The target is a C-type lectin domain-containing protein from the elegans subgroup, possibly just one domain of it.

Target sequence: MDAEDVERELQDTSNPFLTKILQLQKNNEKRISRLETQVKAQEALIIGMSGIPFRRSNQHYSEYFQKETRKFEQIGARRFYISDKHFPDSLPVAEGICRQMGGSLVAIKDQDELDAINAKVNNNTRFWLGINDRKNNGTYVSQATGKVAPFLKWRSGEPNNKGGDEHCVELLDGEMNDVPCSMHLFTICQEGNGV

Starting minibinder sequence: SLEEIIEEMADVVRELIDEVDEEDDEVSIDEAIDEGIEAISAVVDENGLPEEIVEEAEEATREYVEESPDITARDVLSFVLWAFINAVE

Here is the predicted structure of the unmutated complex.
């Protein structure tokens, strides 16, 4: 059975499992193609930095690179994506957003970073932090790295684990609070896995 | 303006979420995807936006659903809004 015969059988609607496999393969091929384009754009940028004359194809890659960098913004020493419009999201949605952006929910590095992030957001806006104590109550770890959270700034009287089910963490007005993981809050993604 | 188009989509998604929240019967994940993508398609058509926006948002939504085993119809619709915003910006 050659590849043409296999593809024809996979496109028949009588086999939904094989149809799903073909769709997944096509989706992966698209993801690989996007990564290859990104790599070529970075290579062209590096060549331009070495003083090599700008080529016509470099304008296309430069535009792609600018679109990519506009989604994350520099705040202090690191880059973040802030989604604080429209309506708040469940934790799984916030995690999915950050994954799609190539990042993870934020784990704040230190007081300077907290201050820089807080200056960029509106008052009275509640954000997910990418830290929790679900595995070991009272020990807060970064969800992205599995390591102990590098920095905590609790609101007075927190964490209090009210109701016994507050294992996730919010940021509100420069202070942290433990909250139920079932809440809906806004999203801050750190680039990559963070600190 | 792009901001007005995004707010239109957000209003549509809020209405879809309200319907899911009020249903006695469980809305399936597949139904939520279909409703969300149909909403994106309608907003794209009404505002003369490129069809590539629908394709990009659908791909992101289906990838999210595939990677996320314990999500709800509400989660899918909320992600659909973000996928639209990400595609148009």
């Amino acid at each position: 059975m050659d590849a043409e015969d296999v593809e024809r059988e996979l496109q028949d609607t009588s086999n939904p499992f094989l149809t799903k496999i073909l769709q997944l393969q096509k989706n992966n091929e698209k993801r690989i193609s996007r990564l290859e384009t990104q790599v070529k754009a970075q290579e062209a940028l590096i060549i331009g930095m070495s003083g090599i004359p700008f080529r016509r194809s470099n304008q296309h890659y430069s535009e792609y690179f600018q679109k990519e960098t506009r989604k994350f913004e520099q705040i202090g020493a690191r880059r973040f994506y802030i989604s604080d419009k429209h309506f708040p999201d469940s934790l799984p949605v916030a995690e999915g957003i950050c994954r799609q952006m190539g990042g993870s929910l934020v784990a704040i590095k230190d007081q300077d970073e907290l201050d820089a992030i807080n200056a960029k957001v509106n008052n009275n806006t509640r954000f997910w932090l990418g830290i929790n104590d679900r595995k070991n109550n009272g020990t807060y770890v970064s969800q992205a790295t599995g390591k102990v959270a590098p920095f905590l700034k609790w609101r007075s009287g927190e964490p209090n684990n009210k109701g016994g089910d507050e294992h996730c963490v919010e940021l509100l007005d420069g202070e942290m609070n433990d909250v139920p993981c079932s809440m809906h809050l806004f999203t801050i993604c750190q680039e990559g896995n963070g600190v | 303006s792009l901001e007005e188009i995004i707010e239109e989509m957000a209003d549509v998604v809020r209405e879809l979420i309200d319907e899911v929240d009020e249903e006695d019967d469980e809305v399936s994940i597949d139904e939520a995807i279909d409703e969300g993508i149909e909403a994106i398609s309608a907003v794209v058509d009404e505002n003369g936006l490129p069809e590539e926006i629908v394709e990009e948002a659908e791909e992101a939504t289906r990838e999210y659903v595939e990677e996320s085993p314990d999500i709800t119809a509400r989660d899918v619709l909320s992600f659909v809004l973000w996928a639209f915003i990400n595609a148009v910006e």

Every structure and outcome here is a computer prediction about binding, not a measurement.

## Position 86

What happens with valine in place of Asn86, in the binder's fourth helix? The calculation disfavors this mutant, so the starting design remains the reference, our best so far. Asparagine hydrogen-bonds to the target's Lys71. In a shifted pose, valine rests against that lysine and Glu68, with a backbone hydrogen bond to the target's Lys67. Its short, branched shape may suit this helical site poorly.

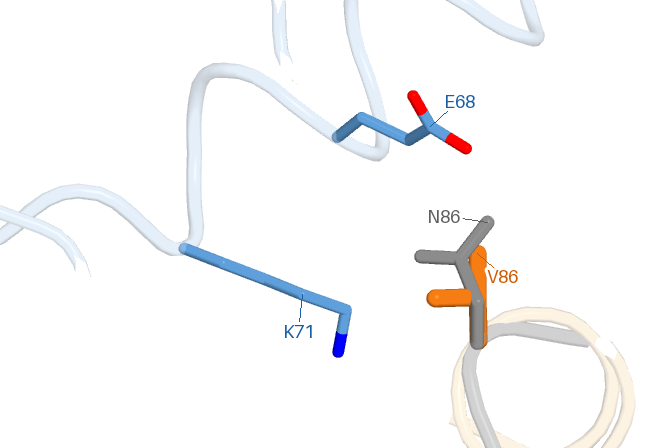
Valine in place of Asn86 near the target's Glu68 and Lys71, with the old side chain gray, the new one orange and target residues blue. Each close-up shows one of several predicted models, with close polar atoms joined by dashes; the discussion ignores those that don't recur across predictions.

## Positions 64, 66 and 86

How does the binder fare with isoleucine in place of Tyr64, leucine in place of Glu66 and tryptophan in place of Asn86? The combination is disfavored. Tyr64, in the third helix, covers the target's Pro92, Val93 and Gly96, while isoleucine reaches only Gly96. Tryptophan leans on the target's Lys71 without a hydrogen bond, and position 66 has no lasting contact either way. Lost coverage may matter, but no mutation can be singled out.

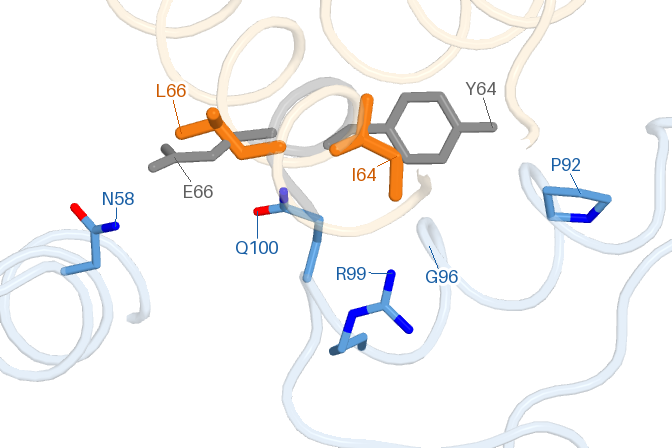
Isoleucine in place of Tyr64 and leucine in place of Glu66, with the target's Pro92, Gly96 and Arg99.

## Positions 60, 78 and 89

What about valine in place of Ala60, phenylalanine in place of Ser78 and alanine in place of Glu89? This mutant is strongly disfavored, and the model cannot place it reliably. In the reference, the backbone of binder Ala60 hydrogen-bonds to the target's Gln100, and binder Ser78 bonds to Asp89 while lying against Val93. Binder Glu89 only grazes the target. Enlarging two small interface residues may crowd the fit, though the cause is uncertain.

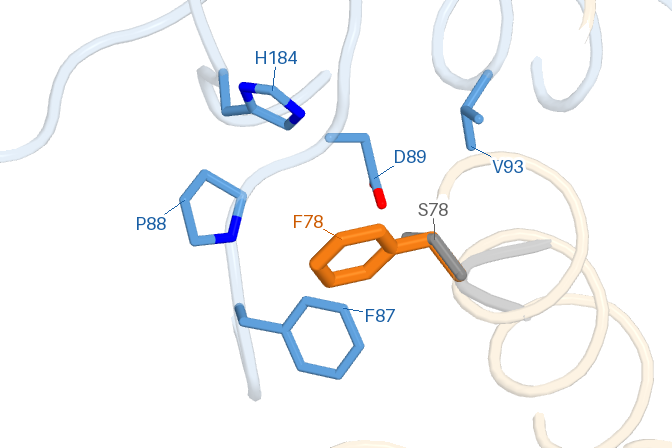
Phenylalanine in place of Ser78, laid onto the earlier pose near the target's Phe87, Asp89 and Val93.

## Position 81

What does tyrosine in place of Leu81 do to the fourth helix's fit? The calculation disfavors it. Leucine sits against the target's Phe87; tyrosine touches His86 as well, and the pose moves. Wider contact is therefore no guarantee of improvement. The polar hydroxyl may be awkward here, although the contacts do not show why.

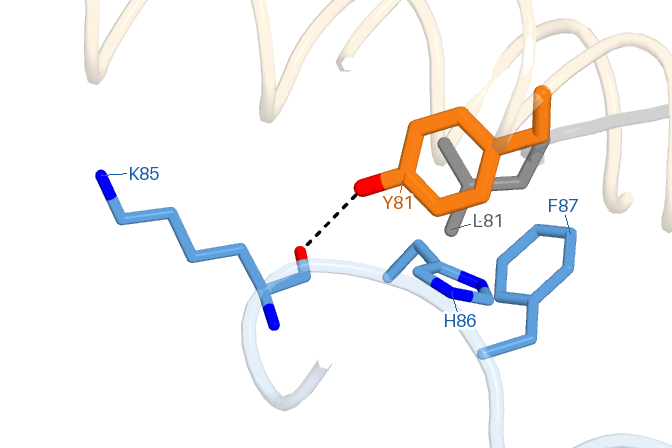
Tyrosine in place of Leu81 beside the target's Lys85, His86 and Phe87.

## Position 7

And leucine in place of Glu7, in the binder's first helix? It too is disfavored. Glutamate hydrogen-bonds to the target's His86, whereas leucine can only lie against the ring. The binder shifts, and its Ile85 loses contact with the same histidine. A polar partner seems to suit this spot better.

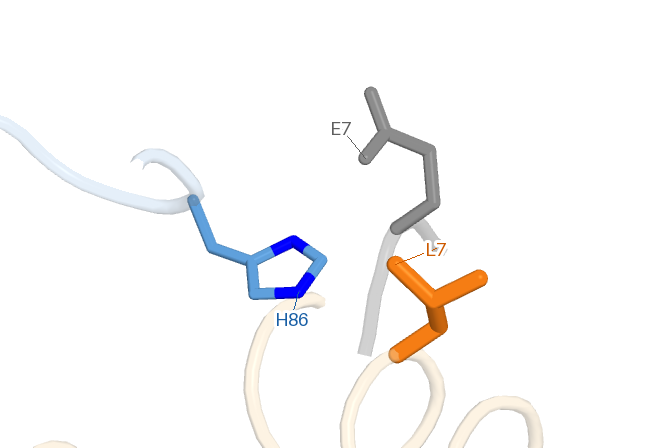
Leucine in place of Glu7 beside the target's His86.

## Position 89

How is asparagine in place of Glu89, the binder's last residue, received? The mutation is disfavored by the calculation. Glutamate only brushes the target's Lys67, and asparagine brushes Lys67 and Lys71. The pose shifts, but such faint contacts do not explain the result.

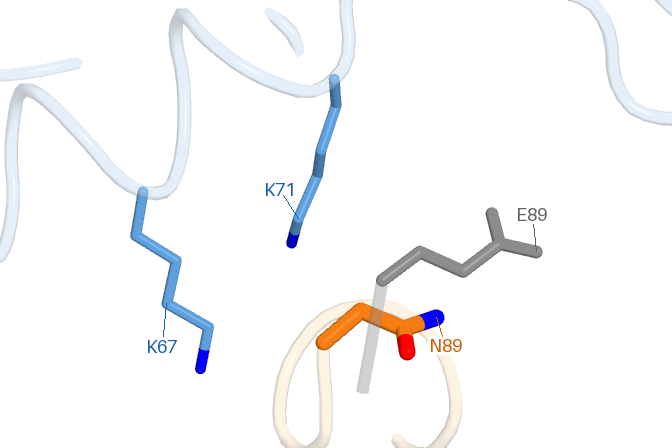
Asparagine in place of Glu89 near the target's Lys67 and Lys71.

## Position 78

What follows from lysine in place of Ser78, in the fourth helix? The calculation disfavors it heavily. Lysine still touches the target's Val93, but trades the hydrogen bond to Asp89 for one to the backbone of Pro88. As the binder moves, its Ile17 leaves the target's Phe87 and its Arg74 stops bonding to His184. A positive charge near an aspartate sounds attractive, yet the long side chain probably lacks room.

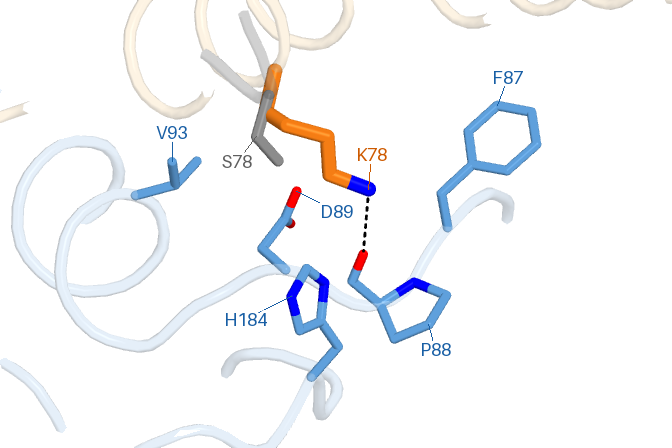
Lysine in place of Ser78 among the target's Pro88, Asp89 and Val93.

## Positions 63, 74 and 78

Where do leucine in place of Glu63, lysine in place of Arg74 and aspartate in place of Ser78 leave the binder? They leave it strongly disfavored, without a trustworthy pose. In the reference, binder Glu63 skims the target's Gln100, and binder Arg74 hydrogen-bonds to His184. Aspartate at 78 would face the target's Asp89, so repulsion is plausible, but the three effects cannot be separated.

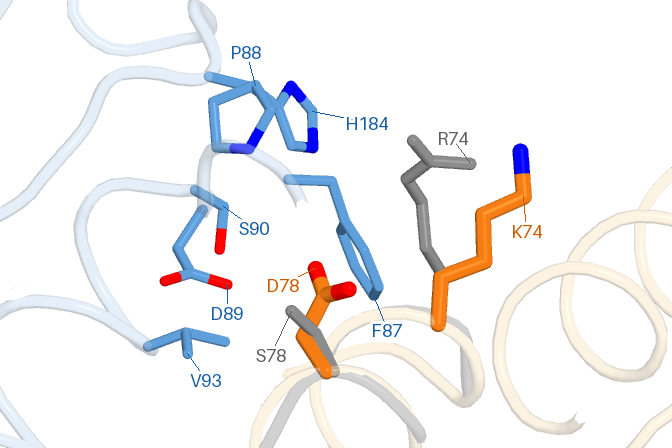
Aspartate in place of Ser78 and lysine in place of Arg74, laid onto the earlier pose near the target's Asp89 and His184.

## Positions 26, 38 and 67

What comes of leucine in place of Glu26, aspartate in place of Glu38 and glutamine in place of Glu67? The calculation favors this mutant, which becomes the reference with all three mutations. Binder Glu67, in the third helix, forms a salt bridge with the target's Arg99; glutamine instead hydrogen-bonds to that arginine and nestles against it. The pose adjusts, bringing binder Asn86 against the target's Lys71. Positions 26 and 38 make no lasting contact, so glutamine is the likeliest contributor, though it is not tested alone.

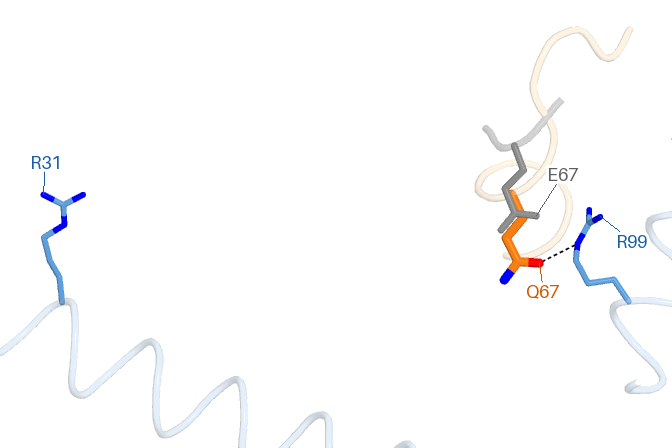
Glutamine in place of Glu67 with the target's Arg31 and Arg99.

## Position 79

What is the effect of isoleucine in place of Phe79, in the fourth helix? It is disfavored by a wide margin. The phenyl ring spans the target's Val93, Gly96, Ile97 and Gln100, and isoleucine keeps only Val93. Binder Tyr64 also loses its packing on the target's Pro92 and Val93, and new hydrogen bonds elsewhere do not compensate. Glycine leaves a shallow opening on a helix, which a broad ring presumably fills better.

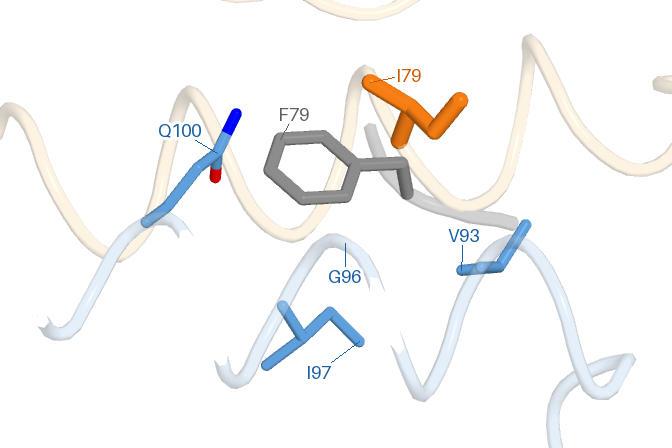
Isoleucine in place of Phe79 facing the target's Val93, Gly96, Ile97 and Gln100.

## Positions 64, 79 and 87

How about histidine in place of Tyr64, tyrosine in place of Phe79 and methionine in place of Ala87? The calculation strongly disfavors the set. Histidine merely skims the target's Pro92, Val93 and Gly96, which Tyr64 covers. Tyrosine at 79 retains the target's Val93, Gly96 and Ile97 but loses Gln100, and position 87 stays peripheral. More polar rings may suit this largely nonpolar patch poorly, though neither change is isolated.

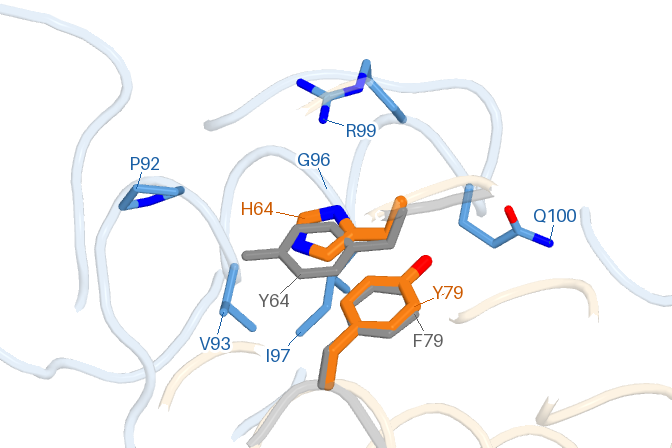
Tyrosine in place of Phe79 and histidine in place of Tyr64 over the target's Pro92, Val93, Gly96 and Ile97.

## Position 64

What does phenylalanine in place of Tyr64 bring? This mutant is favored and becomes the reference. Both rings cover the target's Pro92, Val93 and Gly96, so the contacts alone do not explain the gain. Removing the hydroxyl may spare the cost of taking a polar group out of water while preserving the flat surface.

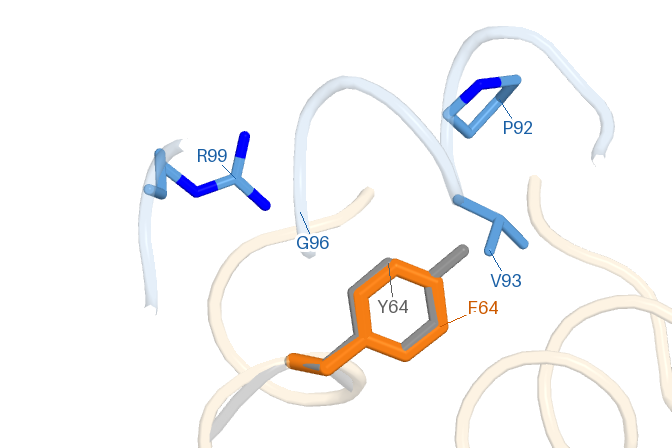
Phenylalanine in place of Tyr64 against the target's Pro92, Val93 and Gly96.

## Position 89 again

How does glutamine in place of Glu89 compare? The calculation has no real preference, and the reference stays. Glutamate now grazes the target's Lys71, and glutamine grazes Lys67 and Lys71. The charge appears dispensable. Glutamine preserves the length that asparagine shortens, but the reference has also changed between those tests.

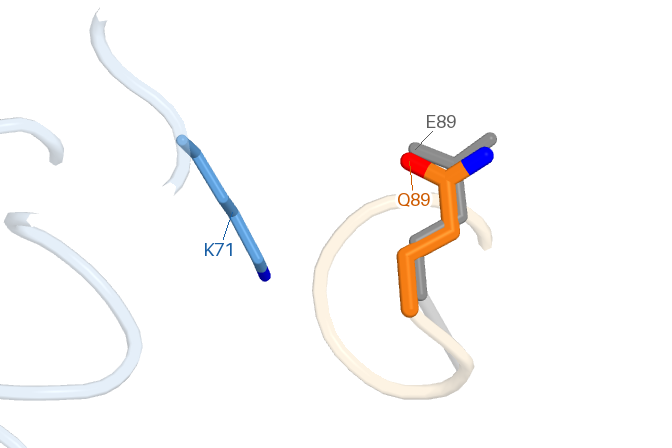
Glutamine in place of Glu89 near the target's Lys71.

## Position 56

What about glutamine in place of Glu56, in the third helix? It is neither favored nor disfavored, and is not kept. Glutamate forms a salt bridge with the target's Lys67 but lies close to the like-charged Glu68; glutamine just brushes Glu68. Losing an attraction and a repulsion together may cancel out. Meanwhile, binder Glu58 gains a salt bridge with the target's Arg34, and binder Arg62 approaches the like-charged Arg31.

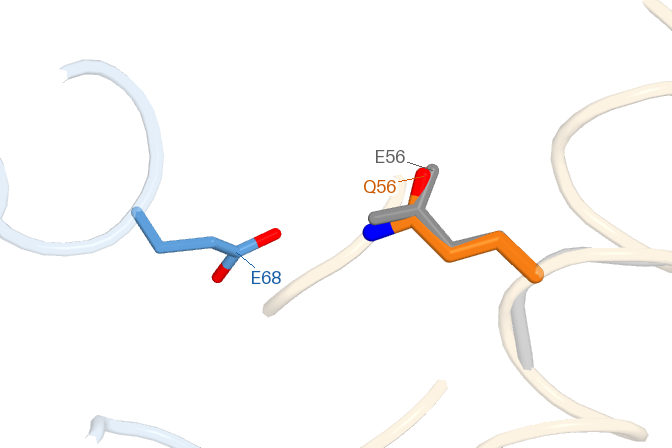
Glutamine in place of Glu56 near the target's Glu68.

## Position 86 again

How does methionine in place of Asn86 fare? The calculation rates it about level with the reference, which stands. Hydrogen bonds to the target's Lys71 give way to packing on Lys71 and Met101, and in the shifted pose binder Glu89 forms a salt bridge with that lysine. Those hydrogen bonds thus seem replaceable, perhaps because flexible methionine can reach a nonpolar neighbor that valine does not.

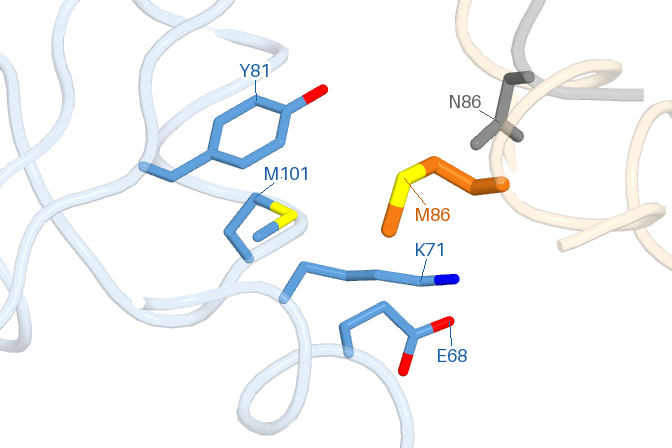
Methionine in place of Asn86 near the target's Lys71 and Met101.

## Positions 35, 78 and 81

What results from methionine in place of Glu35, alanine in place of Ser78 and phenylalanine in place of Leu81? Together they are about neutral and are not adopted. Alanine gives up the hydrogen bond to the target's Asp89 but still touches Val93. Phenylalanine, like leucine in this reference, contacts the target's His86 and Phe87, though binder Ile17 loses Phe87. Position 35 stays off the interface. Small size at 78 appears to count for more than the hydrogen bond.

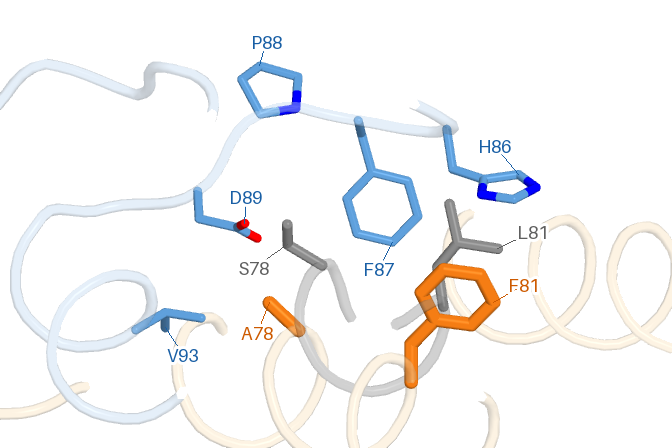
Alanine in place of Ser78 and phenylalanine in place of Leu81, with the target's His86, Phe87, Asp89 and Val93.

## Position 59

What does alanine in place of Glu59 change? The calculation is essentially indifferent, so glutamate stays. This third-helix residue forms a salt bridge with the target's Arg34 in the starting design, but in the reference it only skims Asn27, Lys30, Arg31 and Arg34. Alanine makes no lasting contact, and there is apparently little to lose.

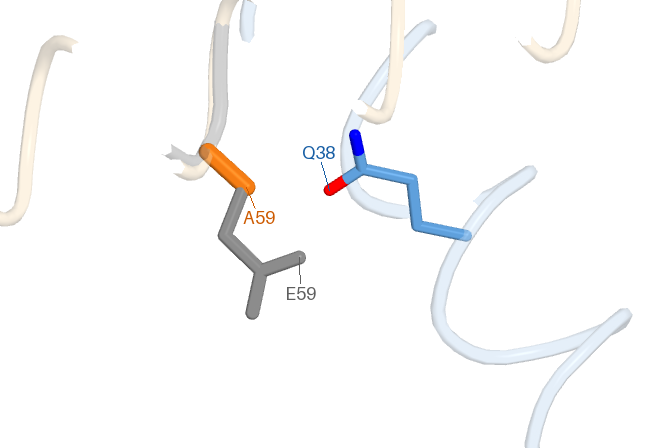
Alanine in place of Glu59, shown with the target's Gln38.

## Positions 23, 63 and 81

And leucine in place of Glu23, aspartate in place of Glu63 and phenylalanine in place of Leu81? The mutant is neither favored nor disfavored, leaving the reference unchanged. Binder Glu63 has a salt bridge with the target's Arg34, which the shorter aspartate gives up, only grazing Gln100. The new leucine brushes the target's Gln23. Phenylalanine keeps the contacts with the target's His86 and Phe87, and binder Ile17 again loses Phe87. The salt bridge looks dispensable, unless the other mutations offset its loss.

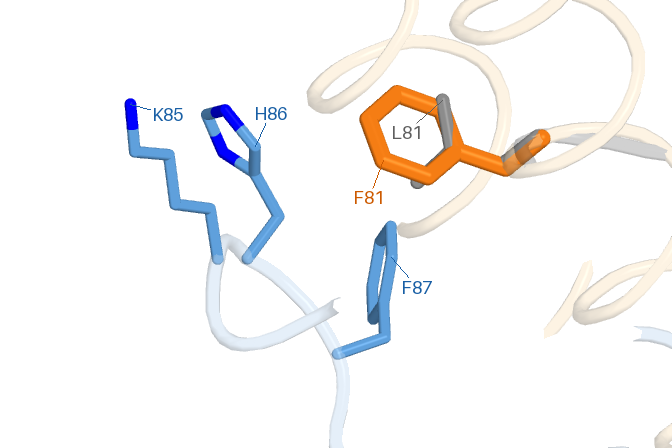
Phenylalanine in place of Leu81 beside the target's Lys85, His86 and Phe87.

## What the target wants

The best design, favored over the start and with a confidently predicted interface, carries leucine in place of Glu26, aspartate in place of Glu38, phenylalanine in place of Tyr64 and glutamine in place of Glu67.

Final sequence: SLEEIIEEMADVVRELIDEVDEEDDLVSIDEAIDEGIDAISAVVDENGLPEEIVEEAEEATREFVEQSPDITARDVLSFVLWAFINAVE

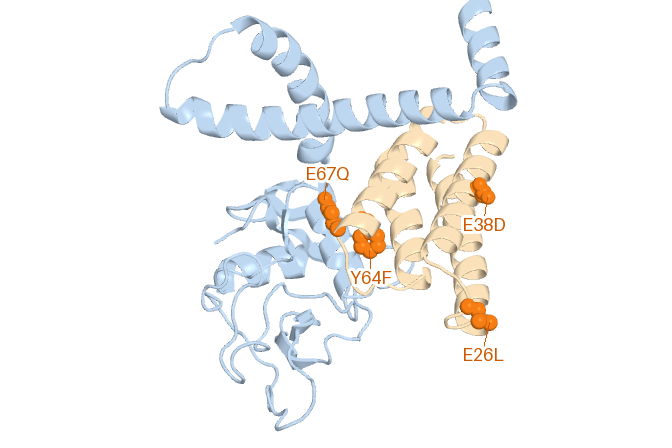
The final complex, with the target pale blue, the binder pale orange and the side chains that differ from the start as orange spheres.

Above all, the predictions favor broad, nonpolar rings against the target helix running from Pro92 to Met101. Phenylalanine is the preferred residue of those tried at binder positions 64 and 79. Beside them, binder Trp82, never mutated, covers the target's Ile97, Gln100 and Met101 and hydrogen-bonds to Tyr81. The target's His86 and Phe87 form a second patch, met by binder Ala10, Val13, Arg14, Ile17 and Leu81. Position 81 suits leucine and appears to tolerate phenylalanine.

Around these patches, the predictions favor a small residue at binder position 78, glutamate over leucine at 7 and, less certainly, glutamine at 67 against the target's Arg99. Binder Ser68, Arg74 and Asp75 add hydrogen bonds to the target's Arg99, His184 and Ser90, respectively. Position 86 accepts asparagine or methionine, while the charges at 56, 59 and 89 appear individually optional.

The predictions argue against bulk or charge at binder position 78, isoleucine at 79, tyrosine at 81, valine at 86 and asparagine at 89, and, on evidence from combined mutations, against smaller or more polar side chains at 64.